Substitutions in a nanobody against a bacterial VOC domain-containing protein

The target was a bacterial VOC domain-containing protein: MKRQDDQPPQATSGWGWRYHHTGIPTRQKRNGERYLPEFKMYVSGFPESPYGIEWMRFEPGSPISELVQTVPHLAFEVDDLDGALEGKQILTAPCSPSSGVTVAMIIDNGCPIELLEFKRSD

The starting nanobody, numbered sequentially along its chain, was: EVQLVESGGGLVQPGGSLTLSCAASGSTSSINSYAWYRQAPGKKRELVAGIISSGRTLYADSVKGRFTISRDNAKNSVYLQMNSLRAEDTAVYYCAVVLKGPYPAQHWGQGTLVTVSS

The two are predicted to dock like this:
Amino acid sequence: MKRQDDQPPQATSGWGWRYHHTGIPTRQKRNGERYLPEFKMYVSGFPESPYGIEWMRFEPGSPISELVQTVPHLAFEVDDLDGALEGKQILTAPCSPSSGVTVAMIIDNGCPIELLEFKRSD
Amino acid sequence: EVQLVESGGGLVQPGGSLTLSCAASGSTSSINSYAWYRQAPGKKRELVAGIISSGRTLYADSVKGRFTISRDNAKNSVYLQMNSLRAEDTAVYYCAVVLKGPYPAQHWGQGTLVTVSS
Repeated sequence: MKRQDDQPPQATSGWGWRYHHTGIPTRQKRNGERYLPEFKMYVSGFPESPYGIEWMRFEPGSPISELVQTVPHLAFEVDDLDGALEGKQILTAPCSPSSGVTVAMIIDNGCPIELLEFKRSD
Repeated sequence: EVQLVESGGGLVQPGGSLTLSCAASGSTSSINSYAWYRQAPGKKRELVAGIISSGRTLYADSVKGRFTISRDNAKNSVYLQMNSLRAEDTAVYYCAVVLKGPYPAQHWGQGTLVTVSS
């Protein structure tokens, strides 16, 4: 018998999206947390993870979407954010969290999906 | 905390024009981008247009060429100029802001109704 998931998903196999990280919400304090005061949240794990696993712990009143606070999200690097967003259910409109990066979030199968576009250099 | 107040909604005939406005107040220094979404009855909320702090814009295919988003940073405001309106543009339109930082955090307005009808 074959597994139902033995074919690769279209995003990575057909659309050229490249896995970047997985964000996992937790209520447990973790060693090495960094606090993001504007977002009332703690992050940890990503710098030490070869698989891009990032843990997120939220304080009451965090402005982050409840979906992101309760459901793990996958993040992908894309070459063309505008094209990648066509036809998708948008959770968070495009923004630029740092120089050279534009991000947006969509929803698929009840899961938040983060899309990152890195600015090309000349 | 950021508060958003939309205005400019109303009844308009097909082919007409309307300008939506949204004013942000509170902790507005944290705003990175503005967006307009819409939700028609029985449909999912969809992004209509977005504008980032750099001035980069994005539009849904269904509104390209007809709608224009703009922002006035001095007034902490975003606008949606809607031209050549069609019946399918009928929806509640929501202003949204995305905050600065490593994670996108989006706040919503309460919405303003646009009805396109003869």

Every structure and binding outcome here was computed, not measured.

The first design made N32D in CDR1, where Asn32 lay against target Cys95 and Ser96 and hydrogen-bonded to the Ser96 backbone. The substitution was predicted to be affinity-enhancing, and this design became the parent, the best so far and the basis for further changes. Asp32 kept the same contacts, so they did not explain the gain.

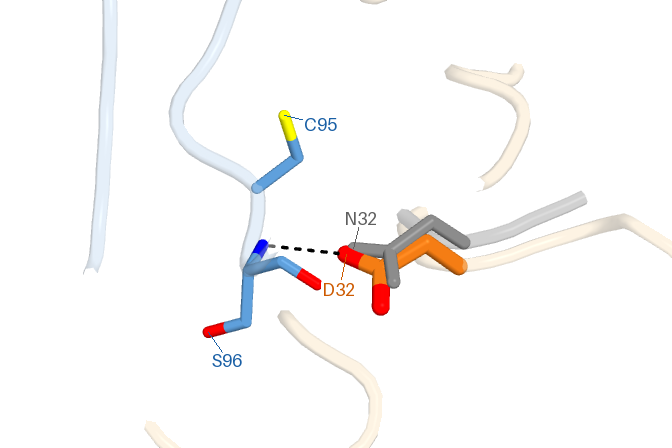
N32D beside target Cys95 and Ser96, with the old side chain gray, the new one orange and target residues blue. Only one of the repeated predictions is pictured each time, with dashes for its possible hydrogen bonds; the discussion ignores those that don't recur across predictions.

Next came I52T/V98N. Ile52 in CDR2 touched target Pro94 and Cys95, and Val98 in CDR3 touched target Thr92, Ala93 and Cys95. The pair was a large loss for predicted binding. Thr52 kept only Pro94, while Asn98 hydrogen-bonded to the Ala93 backbone but left Thr92. Polar side chains probably covered this stretch less well, though neither substitution could be blamed alone.

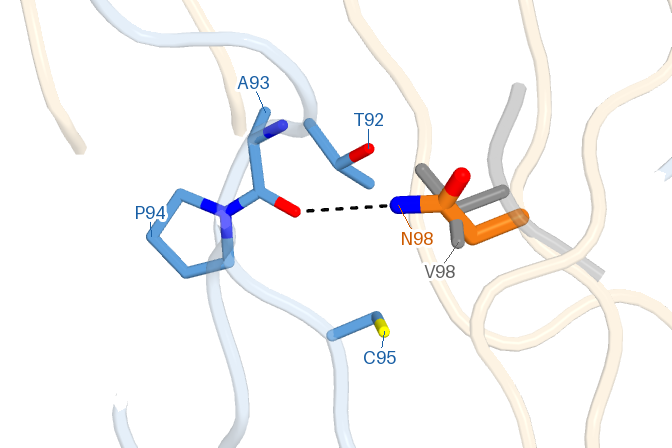
V98N beside target Thr92, Ala93, Pro94 and Cys95.

P102D replaced a CDR3 proline that rested against target Phe39. The variant's computed affinity was far lower than the parent's. It could not be placed reliably on the target. Proline restricts the backbone, so its removal may have unsettled the loop.

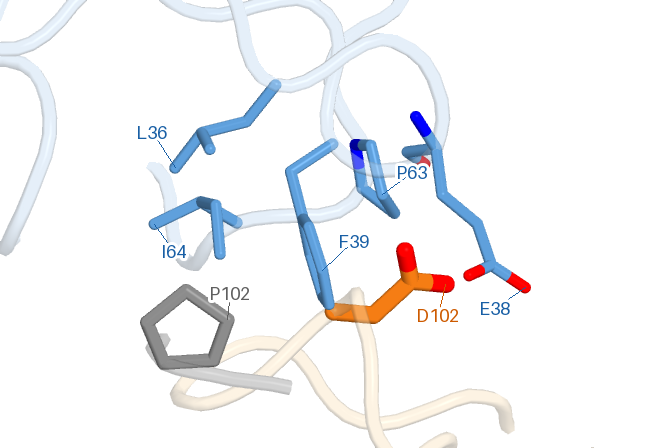
P102D laid onto the parent's pose, near target Leu36, Glu38, Phe39, Pro63 and Ile64.

P102V/A105M changed the same proline along with CDR3 Ala105, which touched target Pro63. Modeling suggested that the binder lost affinity. Val102 still met target Phe39, and Met105 reached target Ile64 as well as Pro63, so the contacts offered no clear cause.

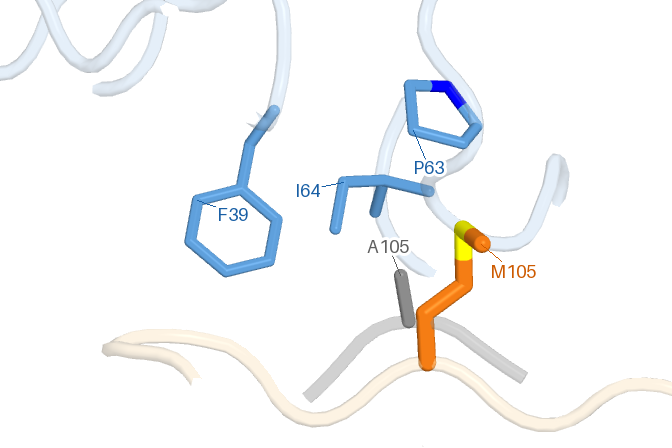
A105M beside target Phe39, Pro63 and Ile64.

L58I/K100N altered CDR2 Leu58, which lay against target Asp82, and CDR3 Lys100, which grazed target Phe39. Predicted binding remained about level with the parent, which was kept. Ile58 added target Leu85 and Pro94, while Asn100 only brushed the surface. A conservative swap and a change at a lightly engaged position seemed to matter little together.

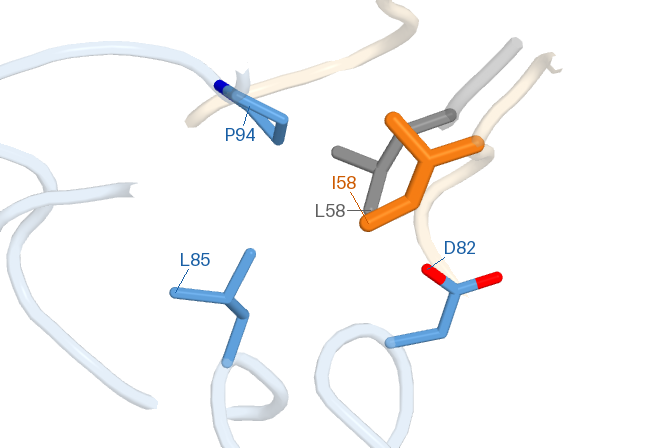
L58I beside target Asp82, Leu85 and Pro94.

P104Q replaced another CDR3 proline, this one touching target Cys95. The prediction classed it as affinity-enhancing, and it was carried forward. Gln104 met target Thr92, Val103 and Met105, and binder Ile52 gained target Ser96. The longer side chain or freer backbone may have let the loop settle more closely.

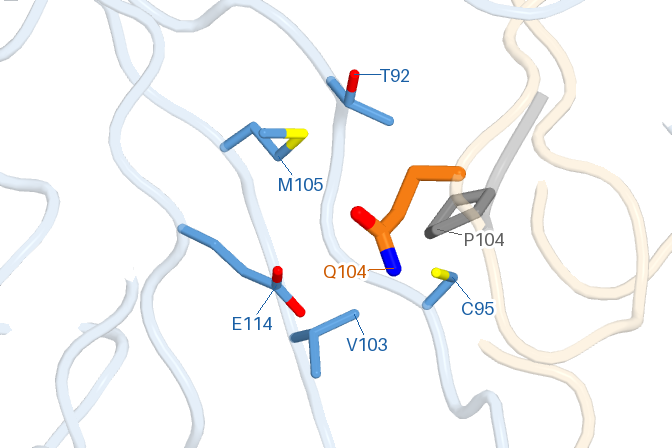
P104Q among target Thr92, Cys95, Val103, Met105 and Glu114.

D32N/Y103W restored the CDR1 asparagine beside target Ser96 and enlarged a CDR3 aromatic. Tyr103 had touched target Leu36, Phe39, Met41 and Val43 and hydrogen-bonded to Glu54. The pair was a gain for predicted binding and became the parent.

Asn32 kept the Ser96 backbone bond and touched target Cys95. Trp103 sat among target Met41, Met56, Ile64, Val68, His73 and Met105, hydrogen-bonding to Glu114 and, through its backbone, to Ser65. Its neighbors shifted too: binder Lys100 formed a salt bridge with target Glu38, Pro102 left target Phe39, and Gln104 left target Thr92 and Val103. The large indole plausibly suited this mostly hydrophobic pocket while offering a hydrogen-bond donor, although Y103W was never tested alone.

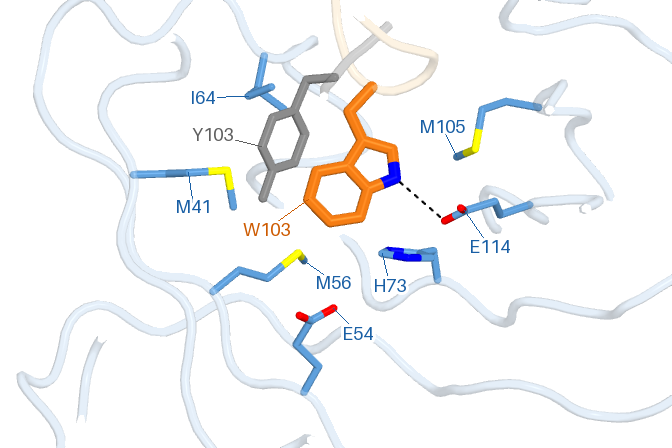
Y103W, with the old binder laid onto the new pose, among target Met41, Glu54, Met56, Ile64, His73, Met105 and Glu114.

N32I/Q104I changed Asn32, bonded to the target Ser96 backbone, and Gln104, now against target Phe39 and Pro63. Modeling suggested that the binder roughly retained its affinity, and the parent stayed. Ile104 kept those partners, Ile32 touched only target Cys95, and the salt bridge to target Glu38 disappeared. The lost polar interactions seemed dispensable, unless opposing effects canceled.

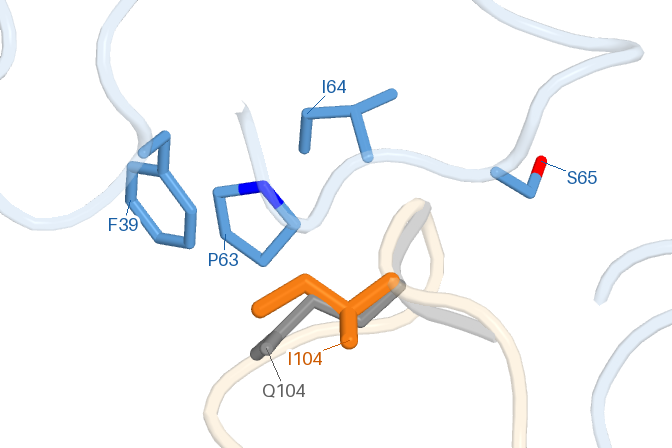
Q104I beside target Phe39, Pro63, Ile64 and Ser65.

L58N put an amide where Leu58 now touched target Leu81, Asp82 and Pro94. Relative to the parent, predicted binding deteriorated sharply. Asn58 kept only Pro94, and binder Ile52 lost target Ser96 and Thr102. This patch probably needed more nonpolar bulk than asparagine supplied.

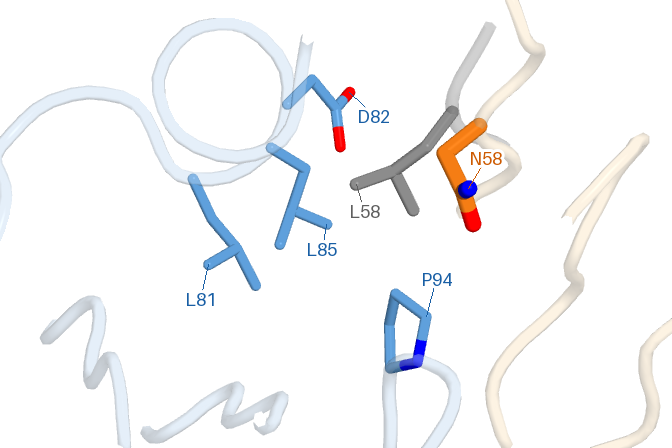
L58N beside target Leu81, Asp82, Leu85 and Pro94.

S33M lengthened CDR1 Ser33, which hydrogen-bonded to the backbone of target Pro94 and touched Cys95. It was predicted to be strongly affinity-reducing. No dependable binding pose emerged. Methionine lacks a hydroxyl and was probably too large for a site so close to the target backbone.

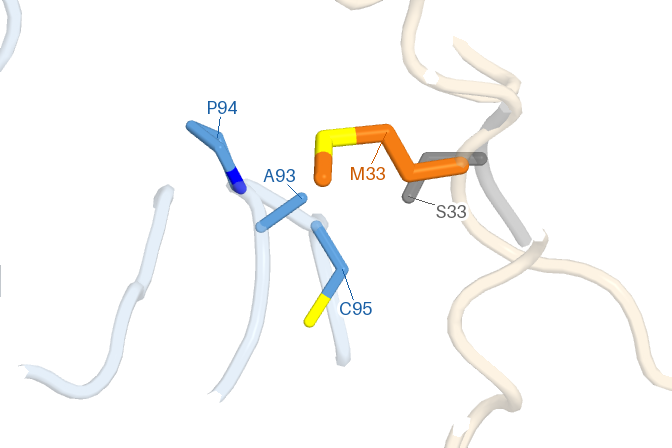
S33M laid onto the parent's pose, near target Ala93, Pro94 and Cys95.

P102I revisited Pro102, which now nestled against target Cys95, Pro97, Val103 and Met105, with a backbone hydrogen bond to Thr92. The substitution was a large loss for computed binding. Ile102 merely grazed target Phe39 and Pro97, and binder Trp103 lost a backbone hydrogen bond to target Ser65. Hydrophobicity alone apparently could not replace the shape of the proline ring.

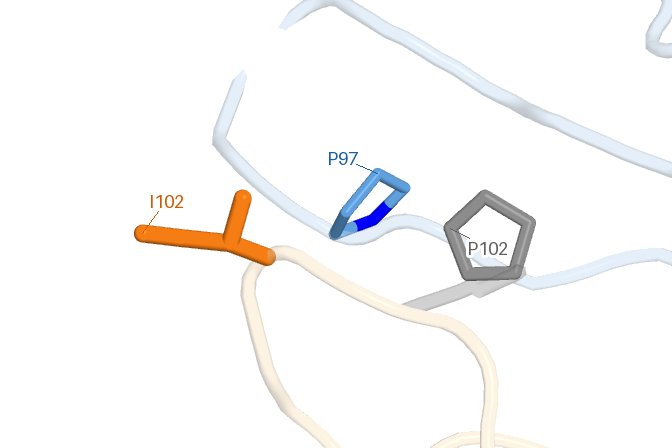
P102I near target Pro97, with the old binder laid onto the new pose.

Y59D/V98F changed CDR2 Tyr59, which skimmed target Asp82, and Val98, still against target Thr92, Ala93 and Cys95. This variant's predicted affinity was far lower than the parent's. Its placement was too uncertain to read contacts from. Phenylalanine may have overfilled the valine's space, or the new aspartate may have repelled Asp82.

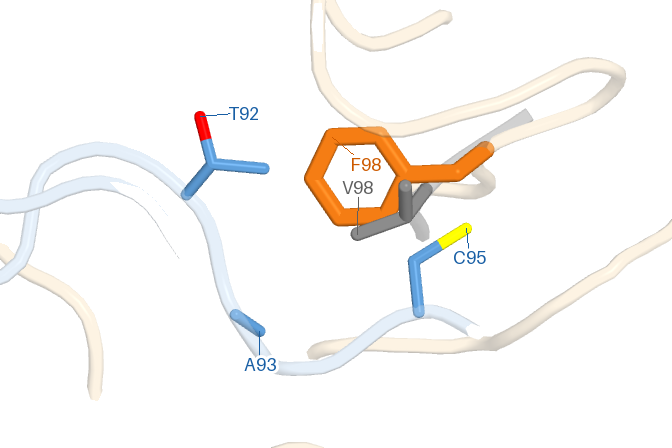
V98F beside target Thr92, Ala93 and Cys95.

L58I, now alone, moved the branch point of the side chain facing target Leu81, Asp82 and Pro94. Modeling suggested that the binder kept about the same affinity, and the parent was retained. Ile58 held Asp82 and Pro94 but not Leu81. Set beside L58N, this implied that aliphatic character mattered more than exact shape.

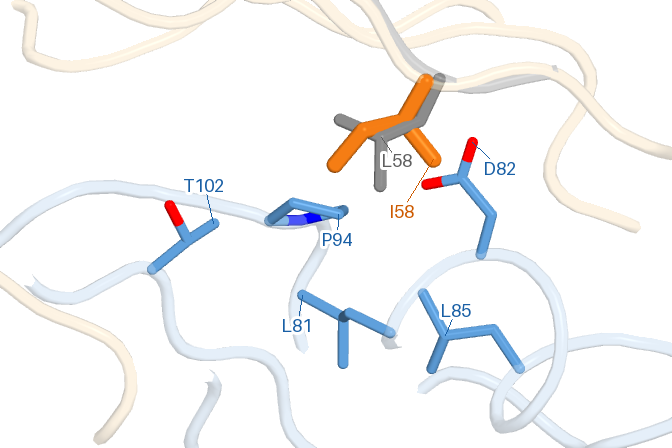
L58I among target Leu81, Asp82, Leu85, Pro94 and Thr102.

K100F replaced Lys100, which lay against target Glu38 and Phe39 and formed a salt bridge with the former. Relative to the parent, modeled binding deteriorated greatly. Phe100 touched both residues without the charge pairing, while binder Trp103 lost a backbone bond to target Ser65 and Gln104 lost target Phe39. Because N32I/Q104I had shed the same salt bridge at little net cost, disturbance of the loop probably contributed.

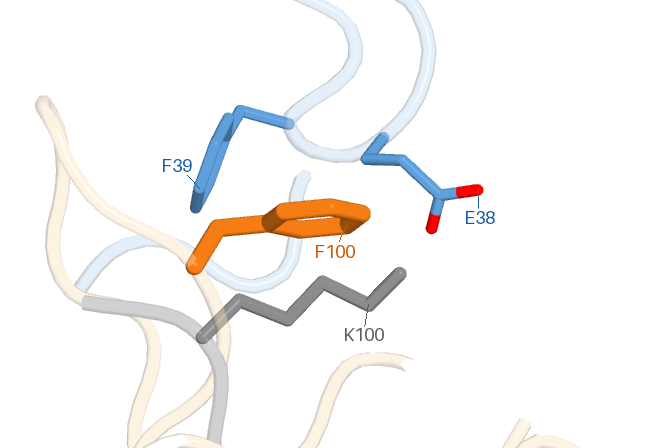
K100F beside target Glu38 and Phe39.

L58I/V98R paired the isoleucine swap near target Asp82 with a change at Val98, over target Thr92, Ala93 and Cys95. The prediction marked the pair as strongly affinity-reducing. No trustworthy complex was obtained. Since L58I alone had been neutral, arginine was the likely cause, presumably too long and too charged for this close-fitting site.

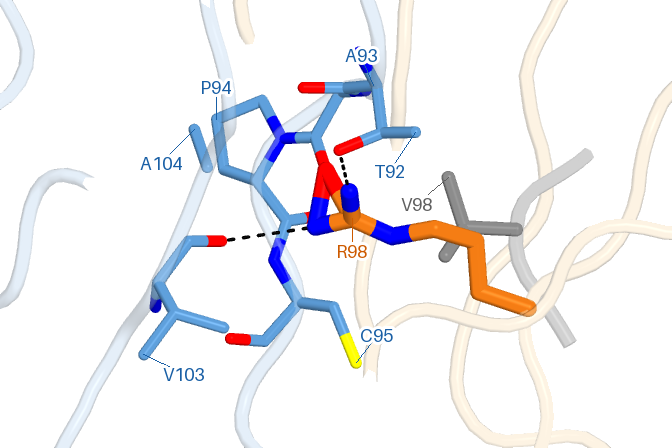
V98R among target Thr92, Ala93, Pro94, Cys95, Val103 and Ala104.

G101R added a side chain to CDR3 Gly101, which only brushed target Thr92, Cys95 and Pro97. It was a loss for predicted binding. Arg101 met target Phe39 as binder Lys100 lost it, and binder Pro102 traded target Pro97 for closer contact with Thr92. Arginine may have crowded its neighbors or hindered a turn that glycine allowed.

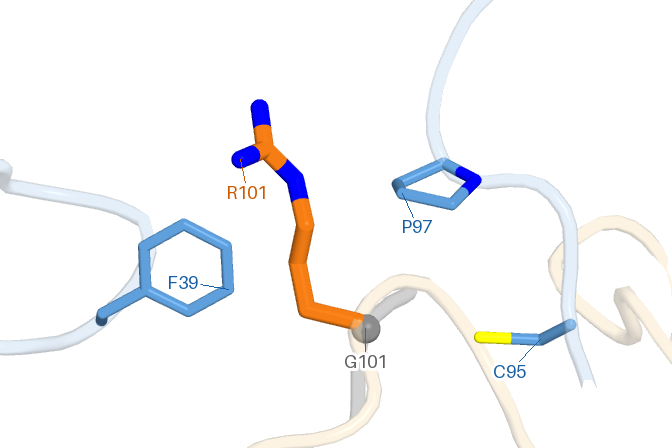
G101R near target Phe39, Cys95 and Pro97.

P102V, this time alone, replaced the proline seated against target Cys95, Pro97, Val103 and Met105. The variant's computed affinity fell far below the parent's. Val102 touched target Leu36 instead, binder Lys100 lost its salt bridge, and binder Gln104 left target Phe39. As with aspartate and isoleucine, the loop seemed to need proline's constraint.

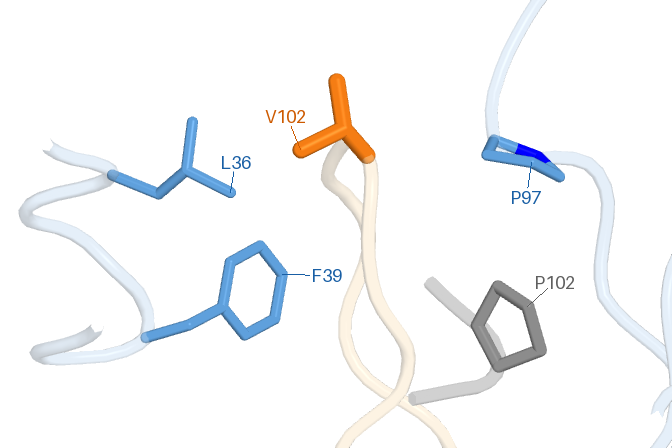
P102V near target Leu36, Phe39 and Pro97, with the old binder laid onto the new pose.

The best design overall was the one produced by D32N/Y103W. With position 32 restored, it differed from the start only by Y103W/P104Q, and it was predicted to bind far better, with a confidently modeled interface.

Its sequence was: EVQLVESGGGLVQPGGSLTLSCAASGSTSSINSYAWYRQAPGKKRELVAGIISSGRTLYADSVKGRFTISRDNAKNSVYLQMNSLRAEDTAVYYCAVVLKGPWQAQHWGQGTLVTVSS

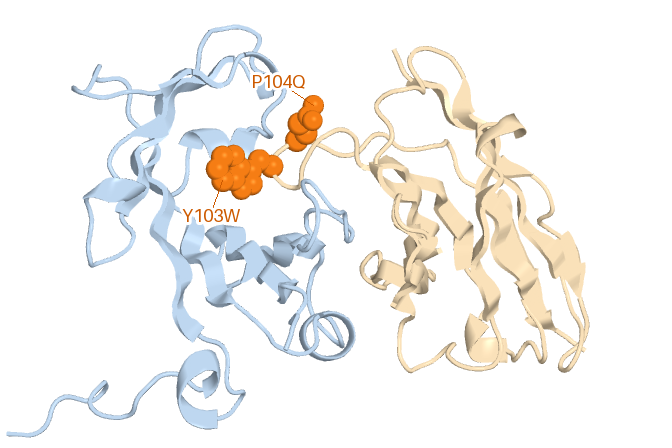
The final complex, with the target pale blue, the binder pale orange and the Y103W/P104Q side chains as orange spheres.

Taken together, the predictions favored a binder that fitted closely along the target from Ile90 to Pro97. That meant a small hydrogen-bonding residue at binder position 33, compact aliphatic residues at 52 and 98, and leucine or isoleucine at 58. Binder Tyr37 and Gln106 hydrogen-bonded to the backbone of this stretch, Leu47 covered target Ile90, and Arg56 formed salt bridges with target Asp82 and Glu117, though none of these was varied.

In CDR3, the predictions favored lysine at 100 beside target Glu38, glycine at 101, proline at 102, tryptophan at 103 in the methionine-rich pocket, and glutamine over proline at 104. Positions 32 and 104 appeared to leave some room for variation. The changes to avoid, by these predictions, were replacing Pro102, adding bulk at 33, 98 or 101, putting phenylalanine at 100, and making 58, and probably 52 or 98, polar.